Mutating a nanobody against Methanopyrus kandleri peptidyl-tRNA hydrolase

The surface this nanobody covered on Methanopyrus kandleri peptidyl-tRNA hydrolase was mostly two helical stretches and their neighboring loops, with a few hydrophobic side chains among many charged ones. All structures and effects here came from comparing computed models of the interface, and none was measured.

Target: MYKQVIVVRGDLKLSRGKLAAQVAHASLGAFLRAKESGAPVEEWLREGQKKVVLKCKDKEELLELHELAKRRGLPSFLVRDAGLTELEPGTVTCLGIGPEREEEIDRVTGDLPLLR

Starting nanobody: EVQLVESGGGLVQPGGSLRLSCAASGFTFDLYSMSWVRQAPGKGLEWVATIRNNGVESYYVDSVKGRFTISRDNAKKSLYLQMNSLRAEDTAVYYCARNRRGADDITTVEAIDHRGQGTLVTVSS

Predicted structure:
């Protein structure tokens, strides 16, 4: 089973629509990195593109998760707001990881809570 | 079968230090957040500290912040609690505990799905 995970910061206040756009950006960016690196994108697509959106505490945790994903060889993409939200331009908002085997993703993010 | 075996407890004077260890087996250790919980004589179970499965974040009850450090070694399937500046109120049986996956709040006793037999820490003059 393959999945992609998007981690959002729990300390940011974004409207639902703006948050959804940031998540979409993270998903696309991570997918493109995965294609470049030869990750199992076709397997993920055939299974229905499973996506899970998780919440982390703050910017520091998000950046540490990004570094851990990179050290484990997982395709990843860190999203910075381009100034289209109520946040300062360049604010780090979310992180896309994968697609990859669920077990490999879980070793980075597996016990983070779902975004509710 | 899940097994969690604590060690390192004992008698120590106030201001002293102890290091607790926990050996885990019977499950994929690096997929679970892990916690220490404690039970003082005649009291209920109290959450002490939690560390995420990847070691990136750790959380502590306010009364131990700055004095206790939780850590883990996923290669050795081991969990640790370094306890410094111990106080009489730290006297308790300390339990190594596994958090259930998917818990909304990992910093409570309600997030625990398995614990060991415990190791006694006594802080007394």
């Amino acid at each position: 089973m393959y999945k992609q995970v998007i981690v959002v910061r729990g300390d940011l206040k974004l409207s639902r629509g703006k948050l959804a756009a940031q998540v979409a950006h993270a998903s696309l960016g991570a997918f493109l990195r995965a294609k470049e690196s030869g990750a199992p994108v076709e397997e993920w697509l055939r299974e229905g593109q499973k996506k899970v959106v998780l919440k982390c505490k703050d910017k520091e945790e998000l950046l540490e998760l990004h570094e851990l994903a990179k050290r484990r060889g997982l395709p990843s993409f860190l999203v910075r707001d381009a100034g289209l939200t109520e946040l300062e331009p360049g604010t780090v908002t979310c992180l896309g990881i994968g697609p990859e085997r669920e077990e490999e993703i879980d070793r980075v993010t597996g016990d983070l809570p779902l975004l509710r | 079968e899940v097994q969690l075996v604590e060690s390192g407890g004992g008698l120590v004077q106030p201001g002293g230090s102890l290091r607790l260890s926990c050996a885990a087996s019977g499950f994929t250790f690096d997929l679970y957040s892990m916690s220490w919980v404690r039970q003082a004589p005649g009291k209920g179970l109290e959450w002490v500290a939690t560390i995420r499965n990847n070691g990136v974040e750790s959380y502590y009850v306010d009364s131990v912040k700055g004095r206790f450090t939780i850590s883990r070694d996923n290669a050795k399937k081991s969990l640790y609690l370094q306890m410094n500046s111990l106080r009489a109120e730290d006297t308790a049986v300390y339990y190594c505990a596994r958090n259930r996956r998917g818990a909304d709040d990992i910093t409570t006793v309600e997030a625990i799905d398995h614990r060991g037999q415990g190791t006694l820490v006594t802080v007394s003059s």

Numbering is sequential along each chain, not an antibody scheme. At the start, the binder's CDR1 lay against target D106 and R107, CDR2 reached from target K57 and E61 across L68 to D111, and CDR3 made salt bridges with target D106 and R116.

The first variant, V56L in CDR2, ranked better than the starting nanobody. Valine had rested against target E61 and E64, whereas leucine met E64 and L65, so its extra length probably helped by reaching a hydrophobic partner on the helix. This became the parent sequence, the running best on which further mutations were made.

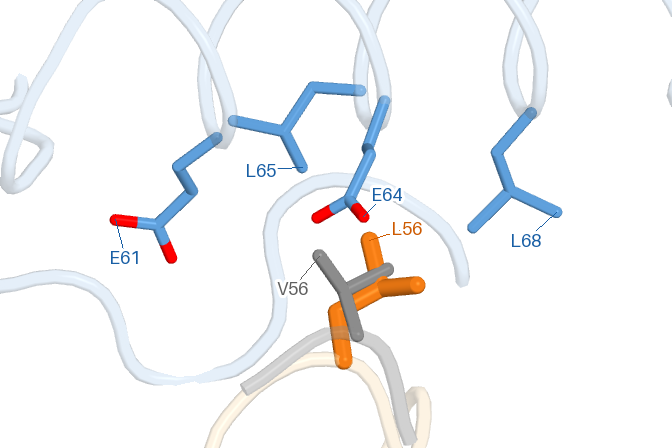
V56L beside target E61, E64, L65 and L68, with the old side chain gray, the new one orange and target residues blue. Each close-up shows one of several predicted models, with close polar atoms joined by dashes; the text goes by what most predictions agree on, which may be fewer bonds.

L56H/E57K/A103N came out far behind the parent sequence. Binder L56 had supplied helix packing and E57 a salt bridge to target K57, while A103 in CDR3 had no steady partner. The model could not place the variant reliably, so the contacts could not assign blame.

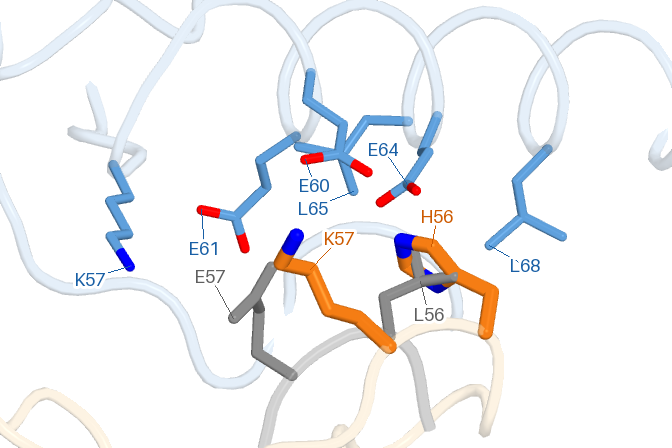
E57K and L56H with target K57, E61, E64 and nearby residues.

With N53T/L56H/R101Y, predicted binding was greatly reduced. These mutations replaced the side chains that hydrogen-bonded to the target D106 backbone (N53), lay along the helix (L56) and paired with the D106 charge (R101). Again no dependable binding mode emerged. L56H was common to both triple variants but was never tested alone.

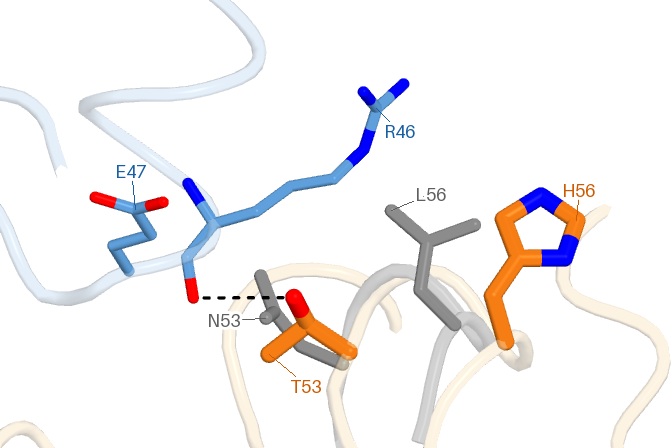
N53T and L56H near target R46 and E47, with the old binder laid onto the new pose.

T28F in CDR1 ranked worse. Threonine only grazed target R107, and the aromatic ring did no more. Elsewhere, binder L31 lost contact with target E103 while R52 gained a salt bridge to target D111, a mixed picture that did not clearly explain the drop.

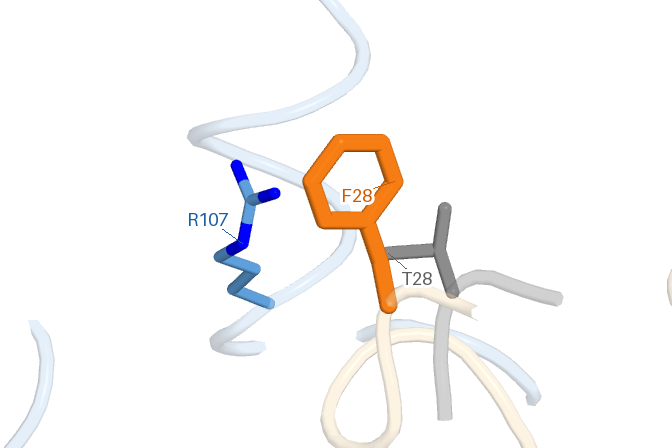
T28F next to target R107.

T28P/E57R/A103P came out ahead in the prediction. Binder E57 had paired with target K57 but sat close to the like charges of E61 and E64. Arginine instead formed salt bridges with target D58 and E64, still leaning on E61. Binder P103 gained a contact with target P113, and P28 stayed at the fringe of R107. Charge reversal beside an acidic patch was a plausible explanation, but no mutation was isolated. All three joined V56L in the parent sequence.

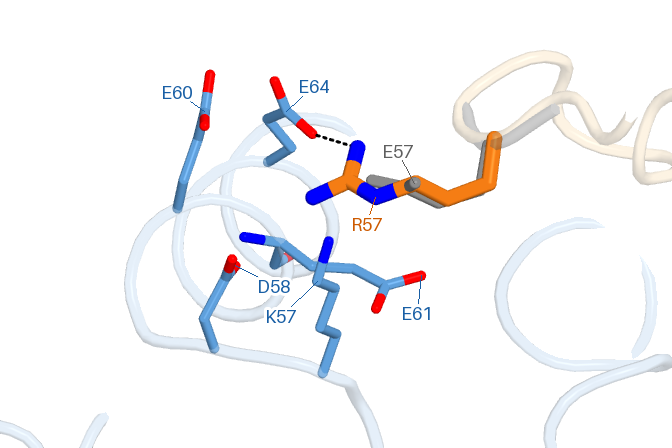
E57R among target K57, D58, E60, E61 and E64.

R100K in CDR3 left predicted binding essentially unchanged. Neither side chain made a lasting contact with the target, and the charge was conserved, which probably explained the indifference despite a few shifted contacts elsewhere. The parent sequence kept R100.

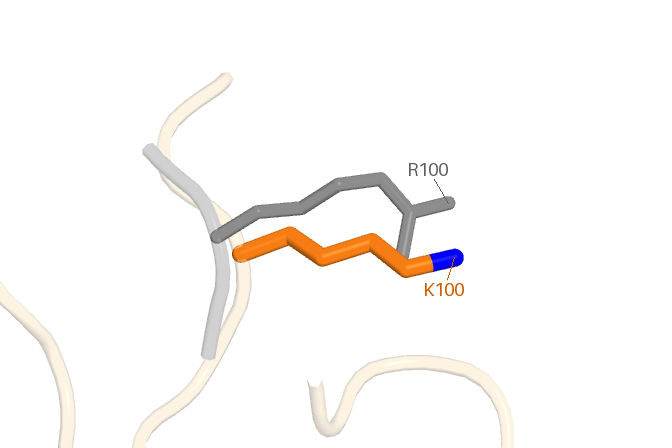
R100K, with no target residue close enough to draw.

R52L in CDR2 was less likely to bind, by the model. Arginine had made a salt bridge with target E61 and touched L112, whereas leucine found no steady partner. Binder R57 also lost its bridges to target D58 and E64.

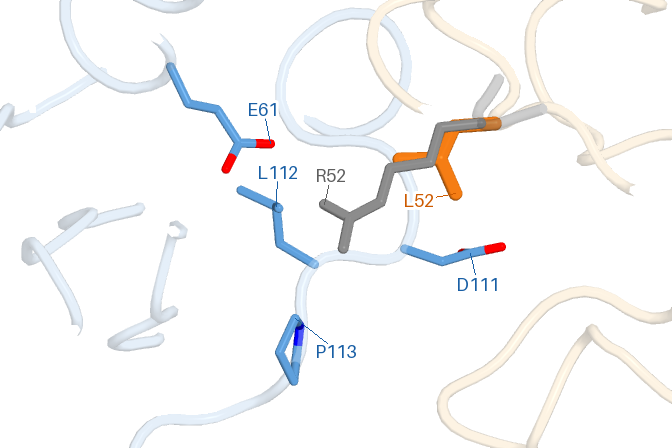
R52L with target E61, D111, L112 and P113.

R52I also ranked worse than the parent sequence. Isoleucine gave up the same arginine contacts and settled against target D111, putting a nonpolar group beside an acidic residue. The same two salt bridges from binder R57 disappeared.

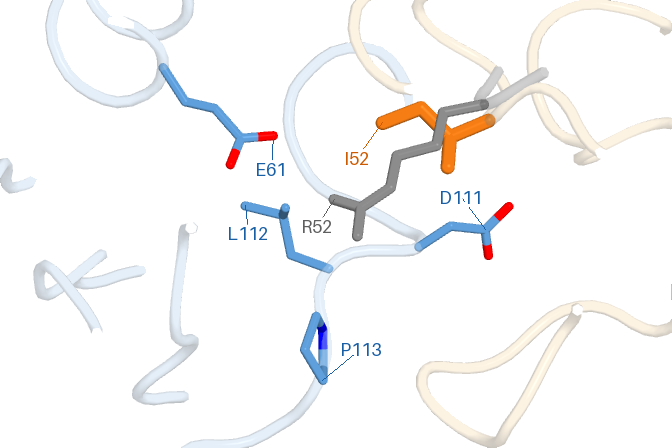
R52I with target E61, D111, L112 and P113.

N54L in CDR2 fell far behind. Asparagine had both touched target L68 and hydrogen-bonded to the backbone of V108. Leucine kept the L68 contact, but its side chain could not make that bond. The nanobody shifted, and its N53 lost the hydrogen bond to the target D106 backbone too, suggesting that N54 helped hold the loop in position.

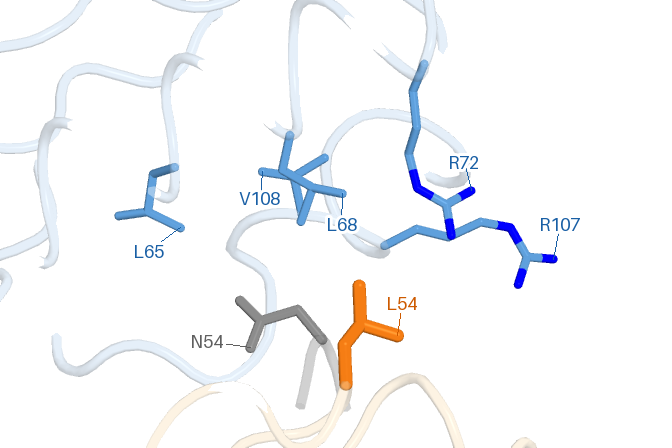
N54L among target L65, L68, R72, R107 and V108.

For P28Y/N54W/R57K, predicted binding dropped sharply. Binder P28 had been peripheral, but N54 had held a backbone hydrogen bond and R57 two salt bridges. The variant had no trustworthy placement. Bulky tryptophan at 54 was a reasonable suspect given N54L, although the other mutations may have contributed.

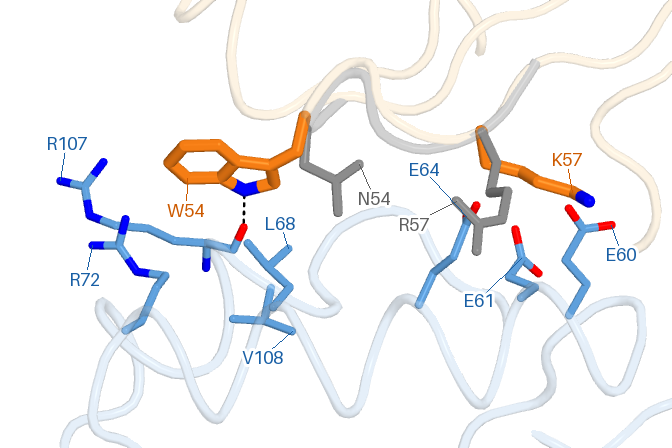
R57K and N54W with target E61, E64, L68 and V108, the old binder laid onto the new pose.

N53E alone ranked far worse. The asparagine had hydrogen-bonded to the target D106 backbone, and with glutamate the model found no convincing complex. Glutamate's side chain cannot donate a hydrogen bond, and its charge was probably unwelcome near target D106 and D111.

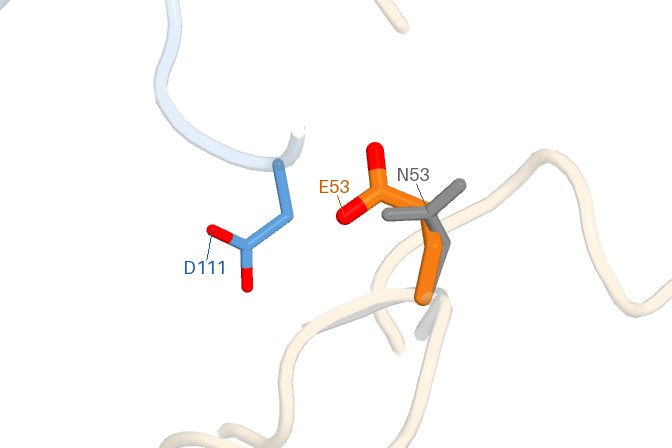
N53E and target D111, with the old binder laid onto the new pose.

R52A came out slightly ahead. Alanine gave up the contacts with target E61 and L112 and only brushed D111. Binder R101 gained a salt bridge to target E103, while several contacts went, including the hydrogen bond from binder S33 to target D111. The contacts did not readily explain a gain. Since leucine and isoleucine had both ranked worse, arginine seemed dispensable here, but bulky nonpolar replacements seemed a poor fit. R52A entered the parent sequence.

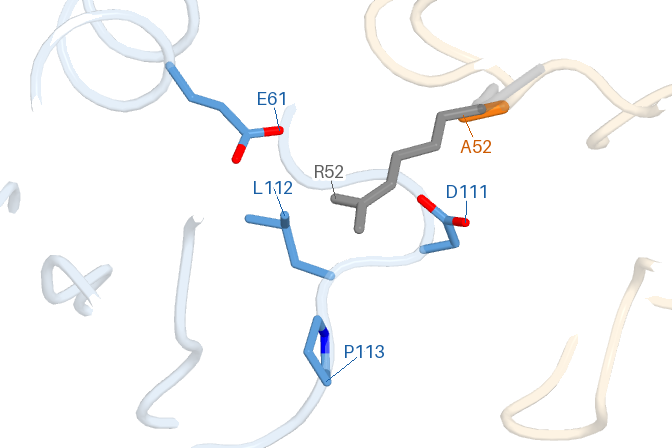
R52A with target E61, D111, L112 and P113.

Against that parent sequence, N54T was far less likely to bind, by the model. Threonine touched target L68 and V108 but lacked the hydrogen bond to the V108 backbone. Being small and polar was apparently insufficient, and together with N54L this pointed to the reach and geometry of the asparagine amide.

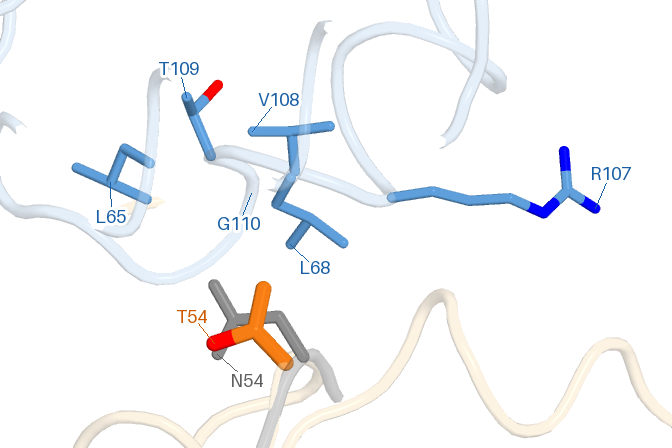
N54T with target L65, L68 and R107 through G110.

L31E in CDR1 greatly reduced predicted binding. Leucine had lain against target E103 and R107, and the variant could not be positioned with confidence. A likely reason was lost nonpolar packing combined with a new negative charge near target E103 and D106.

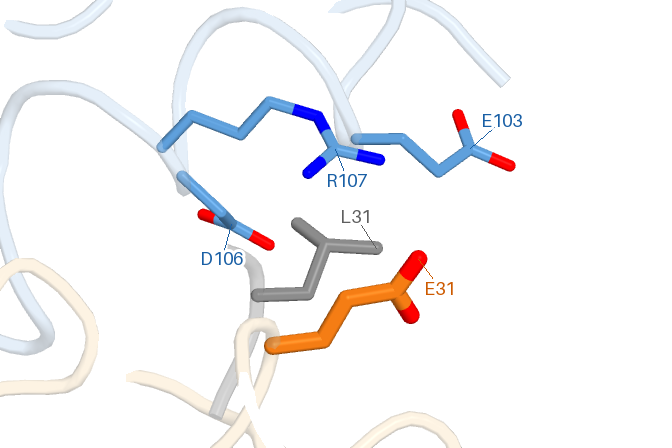
L31E beside target E103, D106 and R107.

L56I ranked about level with the parent sequence. Isoleucine covered target E64 and L65 just as leucine had, suggesting that either shape suited the spot. Some salt bridges elsewhere gave way and some packing appeared, and L56 was retained.

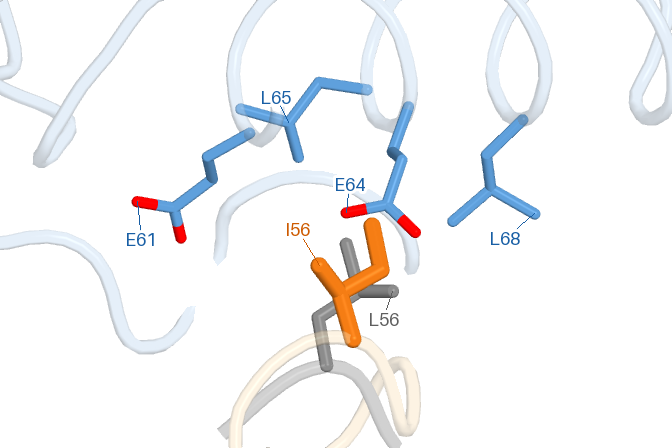
L56I beside target E61, E64, L65 and L68.

The best design overall was T28P/R52A/V56L/E57R/A103P. It ranked far better than the starting nanobody, though its interface was predicted with only moderate confidence.

Final sequence: EVQLVESGGGLVQPGGSLRLSCAASGFPFDLYSMSWVRQAPGKGLEWVATIANNGLRSYYVDSVKGRFTISRDNAKKSLYLQMNSLRAEDTAVYYCARNRRGPDDITTVEAIDHRGQGTLVTVSS

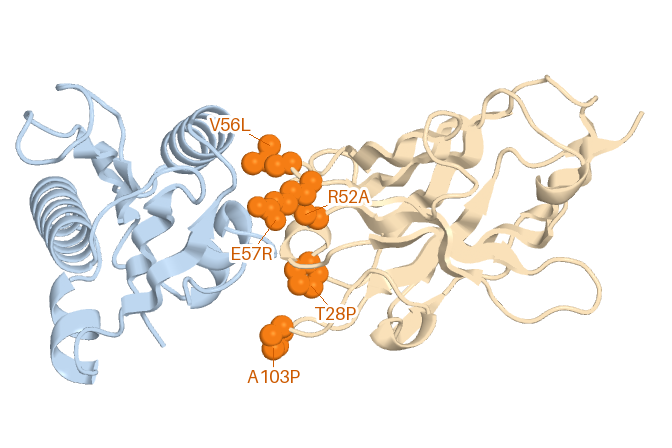
The whole final complex, with the target pale blue, the binder pale orange and side chains that differ from the start as orange spheres.

The predictions favored asparagines at binder 53 and 54, hydrogen-bonded to the target backbone at D106 and V108. Every variant that replaced either ranked far worse. They also favored leucine at binder 31 against target E103 and R107, and leucine or isoleucine at 56 against target E64 and L65. Complementary charges surrounded these in the final model, with binder D30 meeting target R72 and R107, R57 meeting target E61, and R101 meeting target E103 and D106, although none of the three was tested alone. Binder Y59 and I106 contacted target D111.

At binder 52 the model slightly preferred alanine to arginine, and disfavored leucine and isoleucine. The other things to avoid, by these predictions, were glutamate at 31 or 53 beside the target's acidic residues, phenylalanine at the peripheral position 28, and any side chain at 54 that kept the packing but sacrificed the backbone hydrogen bond.